# Antibody substitutions against a halobacterial output domain-containing protein

Target, a halobacterial output domain-containing protein from Natronoarchaeum: MSSTALSDESARTVAEKVVDAISDAEGEAATELTPPLYDAIDPEALDAVTESMNSEGTIAFEYCGHEVRVDGDGEISIDG

Starting antibody Fv, heavy and light variable domains: VH: QVQLVQSGAEVKKPGSSVKVSCKASGYTFTSSYINWVRQAPGQGLEWMGRVNPYNGKTDYAEKFKKRVTITADKSTSTAYMELSSLRSEDTAVYYCARNPVLGGYFDYWGQGTLVTVSS VL: EIVLTQSPDFQSVTPKEKVTITCSANSAISYLYWYQQKPDQSPKLWVHGTSNLASGVPSRFSGSGSGTDFTLTINSLEAEDAATYYCHHPGGSSSTFGGGTKVEIK

In silico complex, binder last:
Amino acid sequence: MSSTALSDESARTVAEKVVDAISDAEGEAATELTPPLYDAIDPEALDAVTESMNSEGTIAFEYCGHEVRVDGDGEISIDG
Amino acid sequence: QVQLVQSGAEVKKPGSSVKVSCKASGYTFTSSYINWVRQAPGQGLEWMGRVNPYNGKTDYAEKFKKRVTITADKSTSTAYMELSSLRSEDTAVYYCARNPVLGGYFDYWGQGTLVTVSS
Amino acid sequence: EIVLTQSPDFQSVTPKEKVTITCSANSAISYLYWYQQKPDQSPKLWVHGTSNLASGVPSRFSGSGSGTDFTLTINSLEAEDAATYYCHHPGGSSSTFGGGTKVEIK
């Protein structure tokens, strides 16, 4: 394991995907995002809820000035 | 293997400063925070502050912010904590610990550095 | 500022009996973490996200709670569980620990 945010591709969680998506949208490293994800939302709860949802379920929240949507398949969309 | 290896024990006089190092290995140094936590003999854990090694930004506990300086050196993957104007009540074991981007939990800790302040 | 108050400060418990450690926050928090520390050792992450056991933690441990009241439970105390346990809330740019609960074998 080399990178904290993205280094284990075999087990990437929804919380990791959210941070990656926002990091890409902002053009900033994950450690530079303000606030860190765990200040804004419980990342372990986010993972647990999305894992328990059926594929039609969706969660939406704001993070770093973006609207984040996560569906039951773990797909992330930003602002749209 | 993630490792945090700290510098050795120090004996200091009141009024002086101490600088403890924490060398990280086994992960990308700039992709996690480094925290400093101290523990006086027989006492609990006390968070002092943290540094973001990517950009050097720090956050300090109010109790320490006038006396502590936390830094990170990307080229050596080493964080430092300097505590000035030492008093006898600063006698403690000082730990570095990392928290990953996705959680505020301290998943890896250094071995601790005993700093003894005596007159 | 979040303040965590652990109770009790100290417990001496007969082997195989249940241990309950509480951590109360001065205002509502969504989650917290637990650490185990044995004498002369660094703390170890024990529970994260309120109820998720860290790798290698025996299933006799469980964490629970919400709002202001959280617990760490050992359902059948073993000798190797004698340690001090700390709760922890990351608090964004400021972390805080409870005062610790020392557990000993009676």
């Amino acid at each position: 394991m080399s990178s904290t945010a993205l280094s284990d591709e075999s087990a990437r969680t929804v919380a990791e995907k959210v941070v990656d998506a926002i990091s890409d949208a902002e053009g900033e490293a994950a450690t530079e995002l303000t606030p860190p994800l765990y200040d804004a939302i419980d990342p372990e709860a986010l993972d647990a809820v999305t894992e328990s949802m059926n594929s039609e379920g969706t969660i939406a929240f704001e993070y770093c000035g973006h609207e984040v949507r996560v569906d039951g398949d773990g797909e992330i969309s930003i602002d749209g | 293997q993630v490792q945090l290896v700290q510098s050795g024990a120090e004996v200091k006089k009141p009024g002086s400063s101490v600088k403890v190092s924490c060398k990280a290995s086994g992960y990308t140094f700039t992709s996690s925070y480094i925290n400093w936590v101290r523990q006086a003999p027989g006492q609990g854990l006390e968070w002092m502050g943290r540094v973001n090694p990517y950009n050097g930004k720090t956050d300090y506990a109010e109790k320490f912010k006038k006396r502590v300086t936390i830094t990170a050196d990307k080229s050596t993957s080493t964080a430092y904590m300097e505590l000035s104007s030492l008093r006898s009540e600063d006698t403690a074991v000082y730990y570095c610990a990392r928290n990953p981007v996705l959680g505020g939990y301290f998943d890896y800790w250094g071995q601790g550095t005993l700093v003894t302040v005596s007159s | 500022e979040i303040v965590l108050t652990q109770s009790p400060d100290f417990q001496s418990v007969t082997p195989k009996e249940k241990v309950t450690i509480t951590c109360s926050a001065n205002s509502a928090i969504s989650y917290l973490y637990w650490y185990q520390q044995k004498p002369d050792q660094s703390p170890k992450l024990w529970v994260h996200g309120t109820s998720n056991l860290a790798s290698g933690v025996p299933s006799r441990f469980s964490g629970s709670g919400s709002g202001t009241d959280f617990t760490l439970t050992i359902n059948s105390l073993e000798a190797e569980d004698a340690a001090t346990y700390y709760c922890h809330h990351p608090g964004g740019s400021s972390s805080t620990f409870g005062g610790g609960t020392k557990v000993e074998i009676k």

The site on the target combined helical residues (A15, E16, V19, A30 to E32, L37 to D39, P43, E44 and D47) with loop residues T13, A29, P36 and D42, giving an acidic surface with small nonpolar patches. At the start, the heavy chain met target A15 to V19 and A29 to E32, the light chain met D39, D42 and E44, and both touched Y38.

Every structure and outcome here was computed, and none was checked by experiment. Residues are numbered sequentially along each chain, with no antibody numbering scheme. Each round altered the reference, meaning the best design up to that point, and was compared with it.

1. Heavy N99G was predicted to be damaging. In CDR-H3, the asparagine had hydrogen-bonded to target Y38, whereas the variant could not be placed reliably on the target. Glycine has no side chain to make that bond and also loosens the backbone, and either effect may have mattered. The starting design remained the reference.

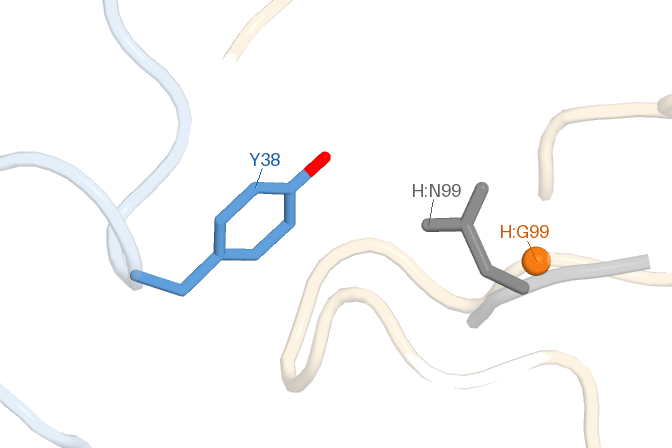
Heavy N99G beside target Y38, with the old side chain in gray, the new in orange and target residues in blue. Each close-up shows one of several predicted models, with close polar atoms joined by dashes; the discussion ignores those that don't recur across predictions.

2. Heavy Y27K and light G49K together were predicted to be severely damaging, and were dropped. Heavy Y27 had made no consistent target contact, while the backbone of light G49 in CDR-L2 had hydrogen-bonded to target E44. No trustworthy pose emerged for the variant. Lysine might seem suited to an acidic site, but it may not fit where glycine approaches so closely. The heavy substitution could also have been responsible.

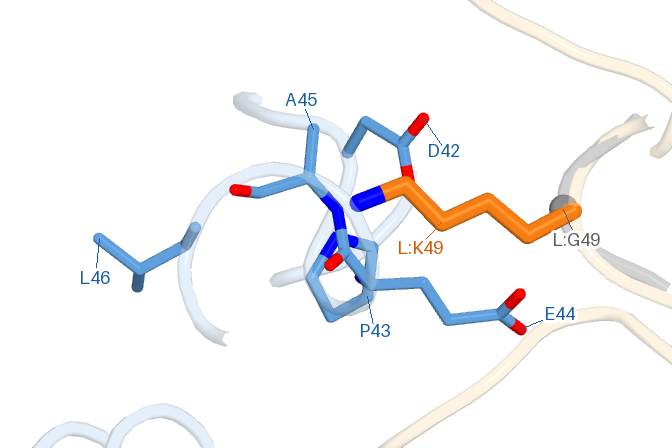
Light G49K, with the variant laid onto the earlier design's pose, near target D42 to L46.

3. Heavy G103Y was predicted to be strongly advantageous and became the reference. This CDR-H3 glycine had only grazed target Y38, but the tyrosine packed against target P43 and E44. Its broad ring probably filled unused space against the proline and the nonpolar part of the glutamate. The gain came despite the loss of a backbone hydrogen bond from heavy T30 to target T31.

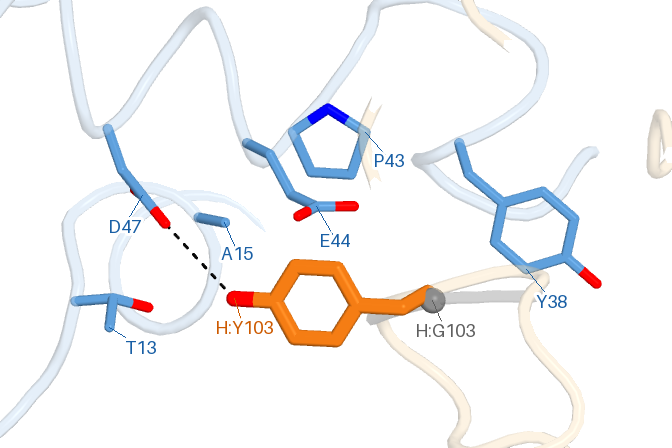
Heavy G103Y among target T13, A15, Y38, P43, E44 and D47.

4. At the next position, heavy G104R proved severely damaging in the prediction and was discarded. This glycine had also just brushed target Y38, yet with arginine the complex had no dependable pose. The loop may need a small or flexible residue here. Glycines with similar contacts can differ greatly in the room they offer.

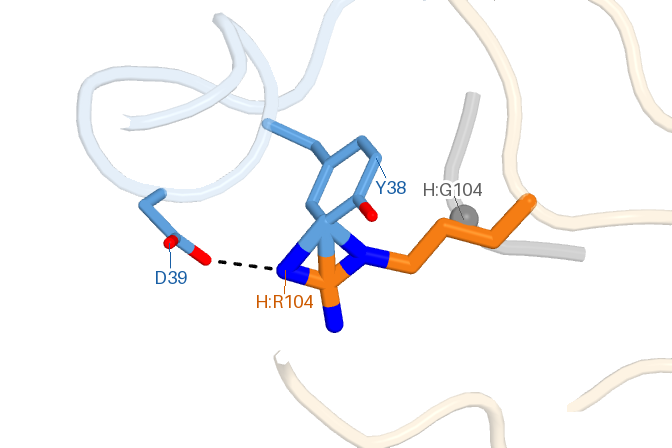
Heavy G104R near target Y38 and D39.

5. The CDR-H3 pair heavy N99Q and L102I was predicted to be advantageous, and both entered the reference. Glutamine kept the hydrogen bond to target Y38, using the same amide group on a longer arm. Isoleucine packed on target A15 as well as E16 and V19, which leucine had been contacting, and heavy N55 gained a hydrogen bond to target E32. These modest changes of shape may have refined the fit, though neither substitution can be credited alone.

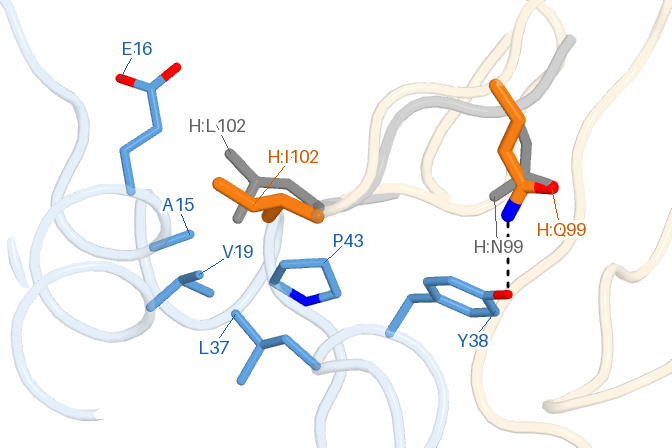
Heavy N99Q and L102I with target A15, E16, V19, L37, Y38 and P43.

6. Heavy R50V with heavy N52Q, both in CDR-H2, was predicted to be very damaging and was set aside. Valine lost the slight contact that arginine had with target Y38. Glutamine only skimmed target T31, whose backbone the asparagine had hydrogen-bonded. The bond from heavy N55 to target E32 and the packing of heavy V101 on target A30 also disappeared, suggesting that the pair unsettled this whole edge.

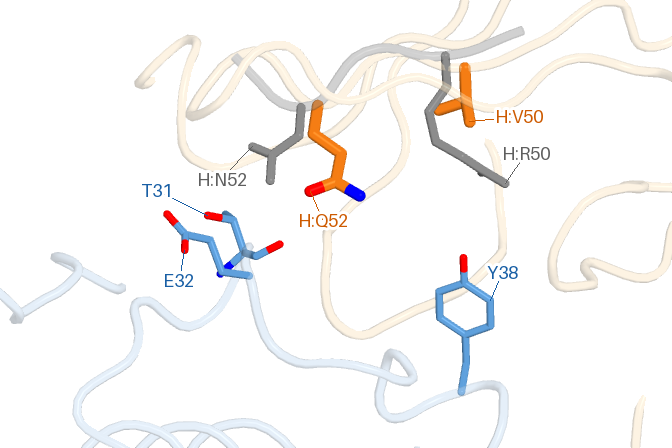
Heavy R50V and N52Q facing target T31, E32 and Y38.

7. Light G91E, in CDR-L3, was predicted to be advantageous and was carried forward. Glycine had lightly touched target Y38 and D39, and glutamate lightly touched only D39. Elsewhere, heavy Y33 gained packing on target T31 and heavy R50 hydrogen-bonded to Y38, while heavy Y103 lost a bond to target D47. The glutamate's own contacts do not explain a gain beside an acidic residue, so its effect may have been indirect.

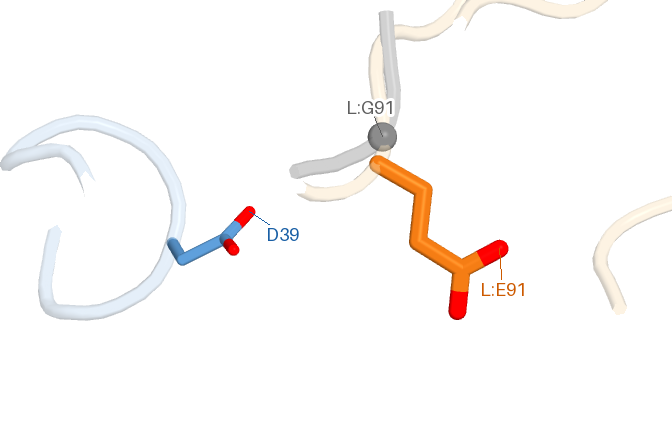
Light G91E next to target D39.

8. Heavy Y33F was predicted to be tolerated, with essentially no change, so the reference kept its tyrosine. Removing the hydroxyl from this CDR-H1 residue removed a hydrogen bond to the backbone of target T31, but the ring still packed on that threonine. The hydroxyl was apparently dispensable. An interface hydrogen bond can add little when it merely replaces bonds to water.

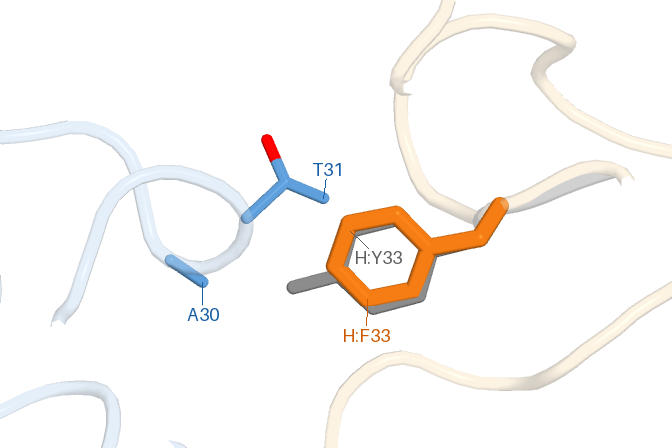
Heavy Y33F beside target A30 and T31.

9. Combining heavy Y54F with light P90L was predicted to be highly damaging, and neither was kept. Phenylalanine still packed on target A29 and E32, and leucine, like proline, packed on target Y38. Light Y31 lost its packing on Y38, while heavy Y103 regained its bond to target D47. These shifts hardly account for so large a decline. Proline may have helped shape CDR-L3, but its replacement was not tested alone.

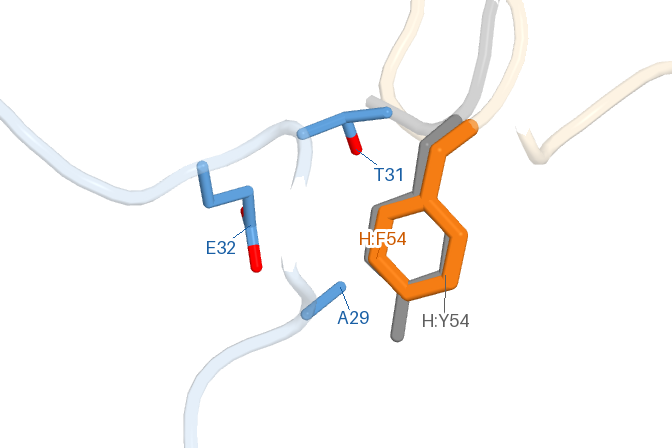
Heavy Y54F with target A29, T31 and E32.

10. Heavy I102W was predicted to be severely damaging, leaving isoleucine in the reference. Tryptophan kept the packing on target A15, E16 and V19 and added a hydrogen bond to E16, but lost contact with P43. Heavy Y103 even gained bonds to target T13 and D47 and packing on A15. The contacts alone do not explain the outcome. A patch that accepted leucine and isoleucine may have held the bulky indole only with strain.

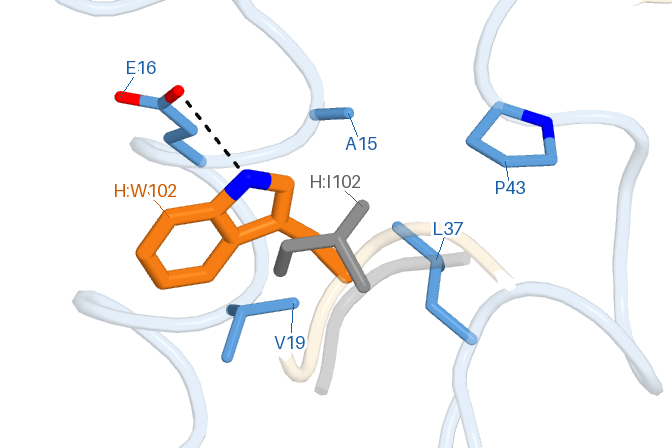
Heavy I102W against target A15, E16, V19, L37 and P43.

11. For heavy S32G with heavy Y105G, the predicted effect was again very damaging, and the reference stood. Position 32 still grazed target T31, and position 105 lost its faint contact with target E44. Heavy Y33 stopped packing on T31, heavy I102 left target P43, and light G49 lost its bond to E44. New contacts from heavy Q99 to target Y38 and heavy Y103 to D47 did not compensate. One or both original side chains may have supported the binding loops.

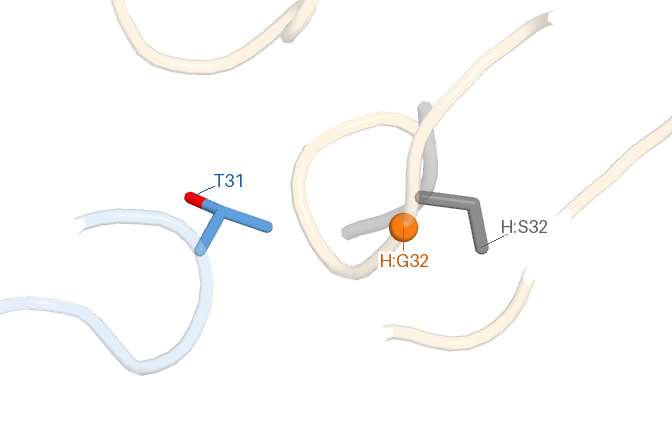
Heavy S32G near target T31.

12. Light S30K, in CDR-L1, was predicted to be tolerated, making no real difference, and was not adopted. Serine had brushed target D42, and lysine brushed D39, A40 and D42 without forming a salt bridge. A flexible positive side chain at the rim probably stays in water and gains little from nearby acids.

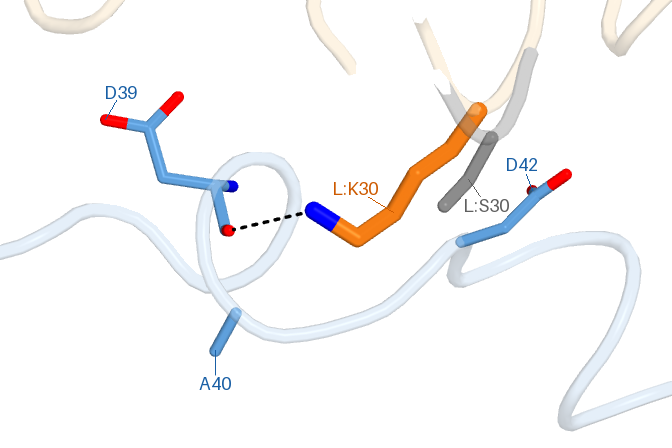
Light S30K near target D39, A40 and D42.

13. The framework substitution light H48N was predicted to be severely damaging and was rejected. Histidine had both packed on and hydrogen-bonded to target E44. Asparagine kept only the packing, and neighboring light G49 lost its backbone bond to the same glutamate. The shorter amide probably could not reproduce the ring's reach and geometry around that carboxylate.

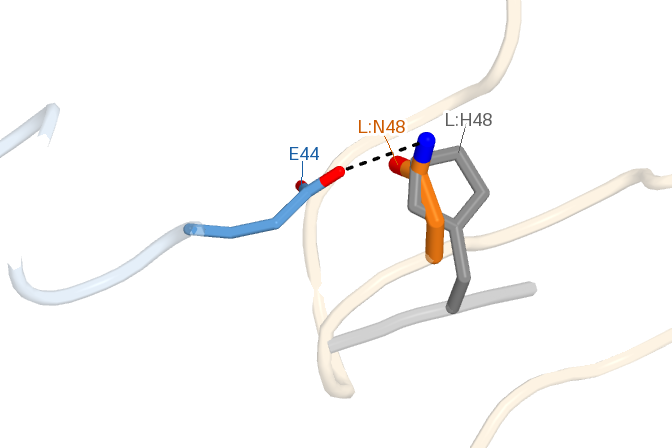
Heavy-chain partner omitted from the label, light H48N is shown beside target E44.

14. Heavy S31N was predicted to be tolerated, leaving the design about level with the reference, which did not change. Both serine and asparagine made only glancing contact with target T31. This CDR-H1 position seemed indifferent to which of these small polar residues it held.

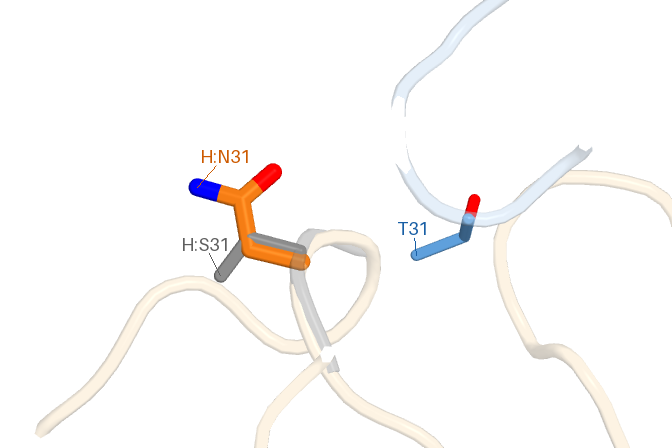
Heavy S31N near target T31.

15. Light G92Y was predicted to be damaging and was not retained. The glycine backbone in CDR-L3 had hydrogen-bonded to target Y38 and D39. Tyrosine kept the D39 bond and packed on target T34, P35, P36 and D39. The backbones of heavy I102 and light E91 gained bonds to Y38, and heavy Y103 gained one to target T13. However, heavy Y33 lost its bond and packing with target T31, and heavy N52 lost a bond to it too. The ring may have gained its contacts by shifting the antibody away from T31.

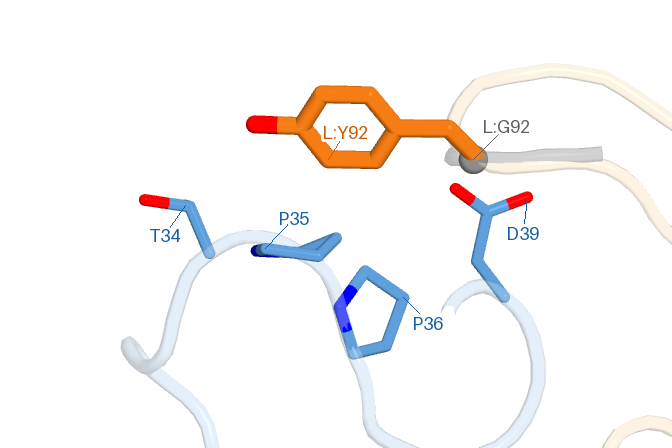
Light G92Y with target T34, P35, P36 and D39.

16. Heavy V101N together with light G92Y was predicted to be severely damaging, so the reference held. The valine had packed on target A30 and T31, and the glycine had bonded to Y38 and D39, but the variant could not be positioned with confidence. Since light G92Y alone had cost less, V101N probably added harm by putting a polar amide against a small nonpolar patch.

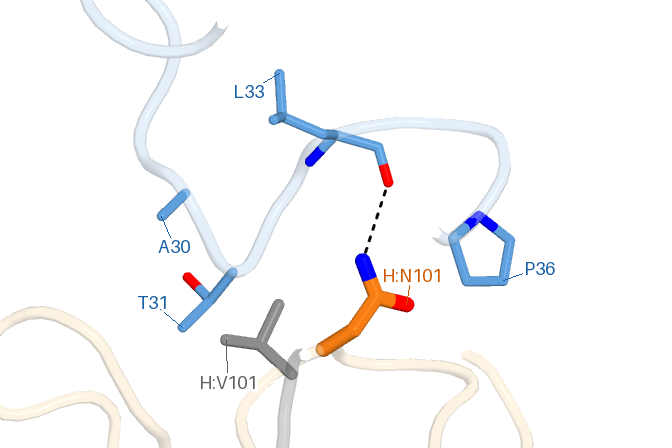
Heavy V101N among target A30, T31, L33 and P36.

17. Heavy Y33F with heavy P100S was predicted to be advantageous, and both joined the reference. Phenylalanine again packed on target T31 without the hydrogen bond. Serine lightly touched target Y38, where proline had made no lasting contact. Heavy Y103 gained bonds to target T13 and D47 and packing on A15, while heavy I102 left P43. As Y33F alone had been neutral, P100S probably drove the gain, alone or in combination, perhaps by letting CDR-H3 relax. The Y103 contacts are not a sufficient explanation, because they also appeared in round 10.

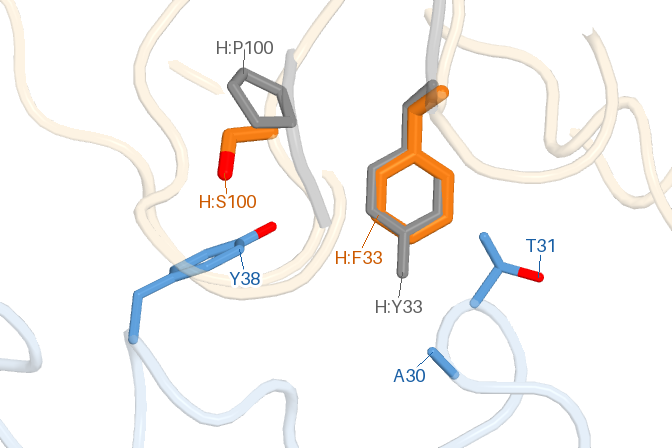
Heavy Y33F and P100S with target A30, T31 and Y38.

The best design overall came from round 17. It carried heavy Y33F, N99Q, P100S, L102I and G103Y, plus light G91E. Its interface was modelled with confidence and predicted to be far better than the starting one.

Final sequence: VH: QVQLVQSGAEVKKPGSSVKVSCKASGYTFTSSFINWVRQAPGQGLEWMGRVNPYNGKTDYAEKFKKRVTITADKSTSTAYMELSSLRSEDTAVYYCARQSVIYGYFDYWGQGTLVTVSS VL: EIVLTQSPDFQSVTPKEKVTITCSANSAISYLYWYQQKPDQSPKLWVHGTSNLASGVPSRFSGSGSGTDFTLTINSLEAEDAATYYCHHPEGSSSTFGGGTKVEIK

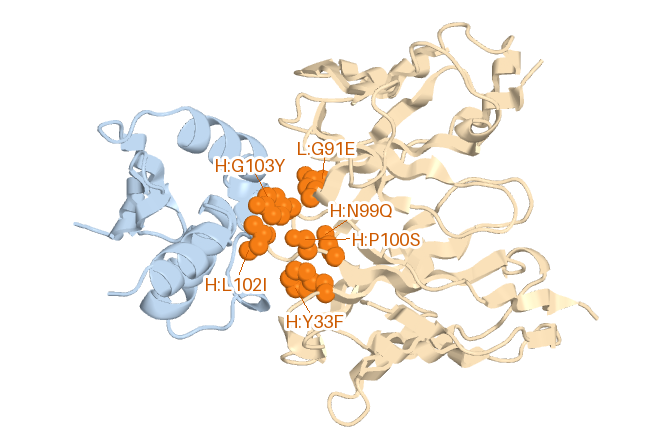
The whole final complex, with the target in pale blue, the antibody in pale orange and side chains that differ from the start as orange spheres.

For this target, the predictions favor a closely fitted CDR-H3. That means tyrosine at heavy 103 against target P43 and E44, a medium aliphatic residue at heavy 102 on A15, E16 and V19, valine at heavy 101 on A30 and T31, and an amide at heavy 99 bonding to Y38. Serine at heavy 100 was favored alongside phenylalanine at heavy 33.

Around that loop, the predictions favor histidine at light 48, which held target E44 together with light G49 and N52. Target Y38 lay among heavy R50 and light Y31, P90 and G92, with glutamate preferred to glycine at nearby light 91. Target T31 was met by heavy N52 and an aromatic ring at heavy 33, while heavy Y54 and N55 engaged E32. Several of these residues were changed only in pairs or not at all, so their individual importance is less certain.

The predictions argue against large side chains at heavy 104, light 92 and possibly light 49, against tryptophan at heavy 102, and against glycine at heavy 99. Added positive charge brought no predicted benefit where it was tried, despite the acidic surface, and extra contacts were no guarantee of a better predicted fit.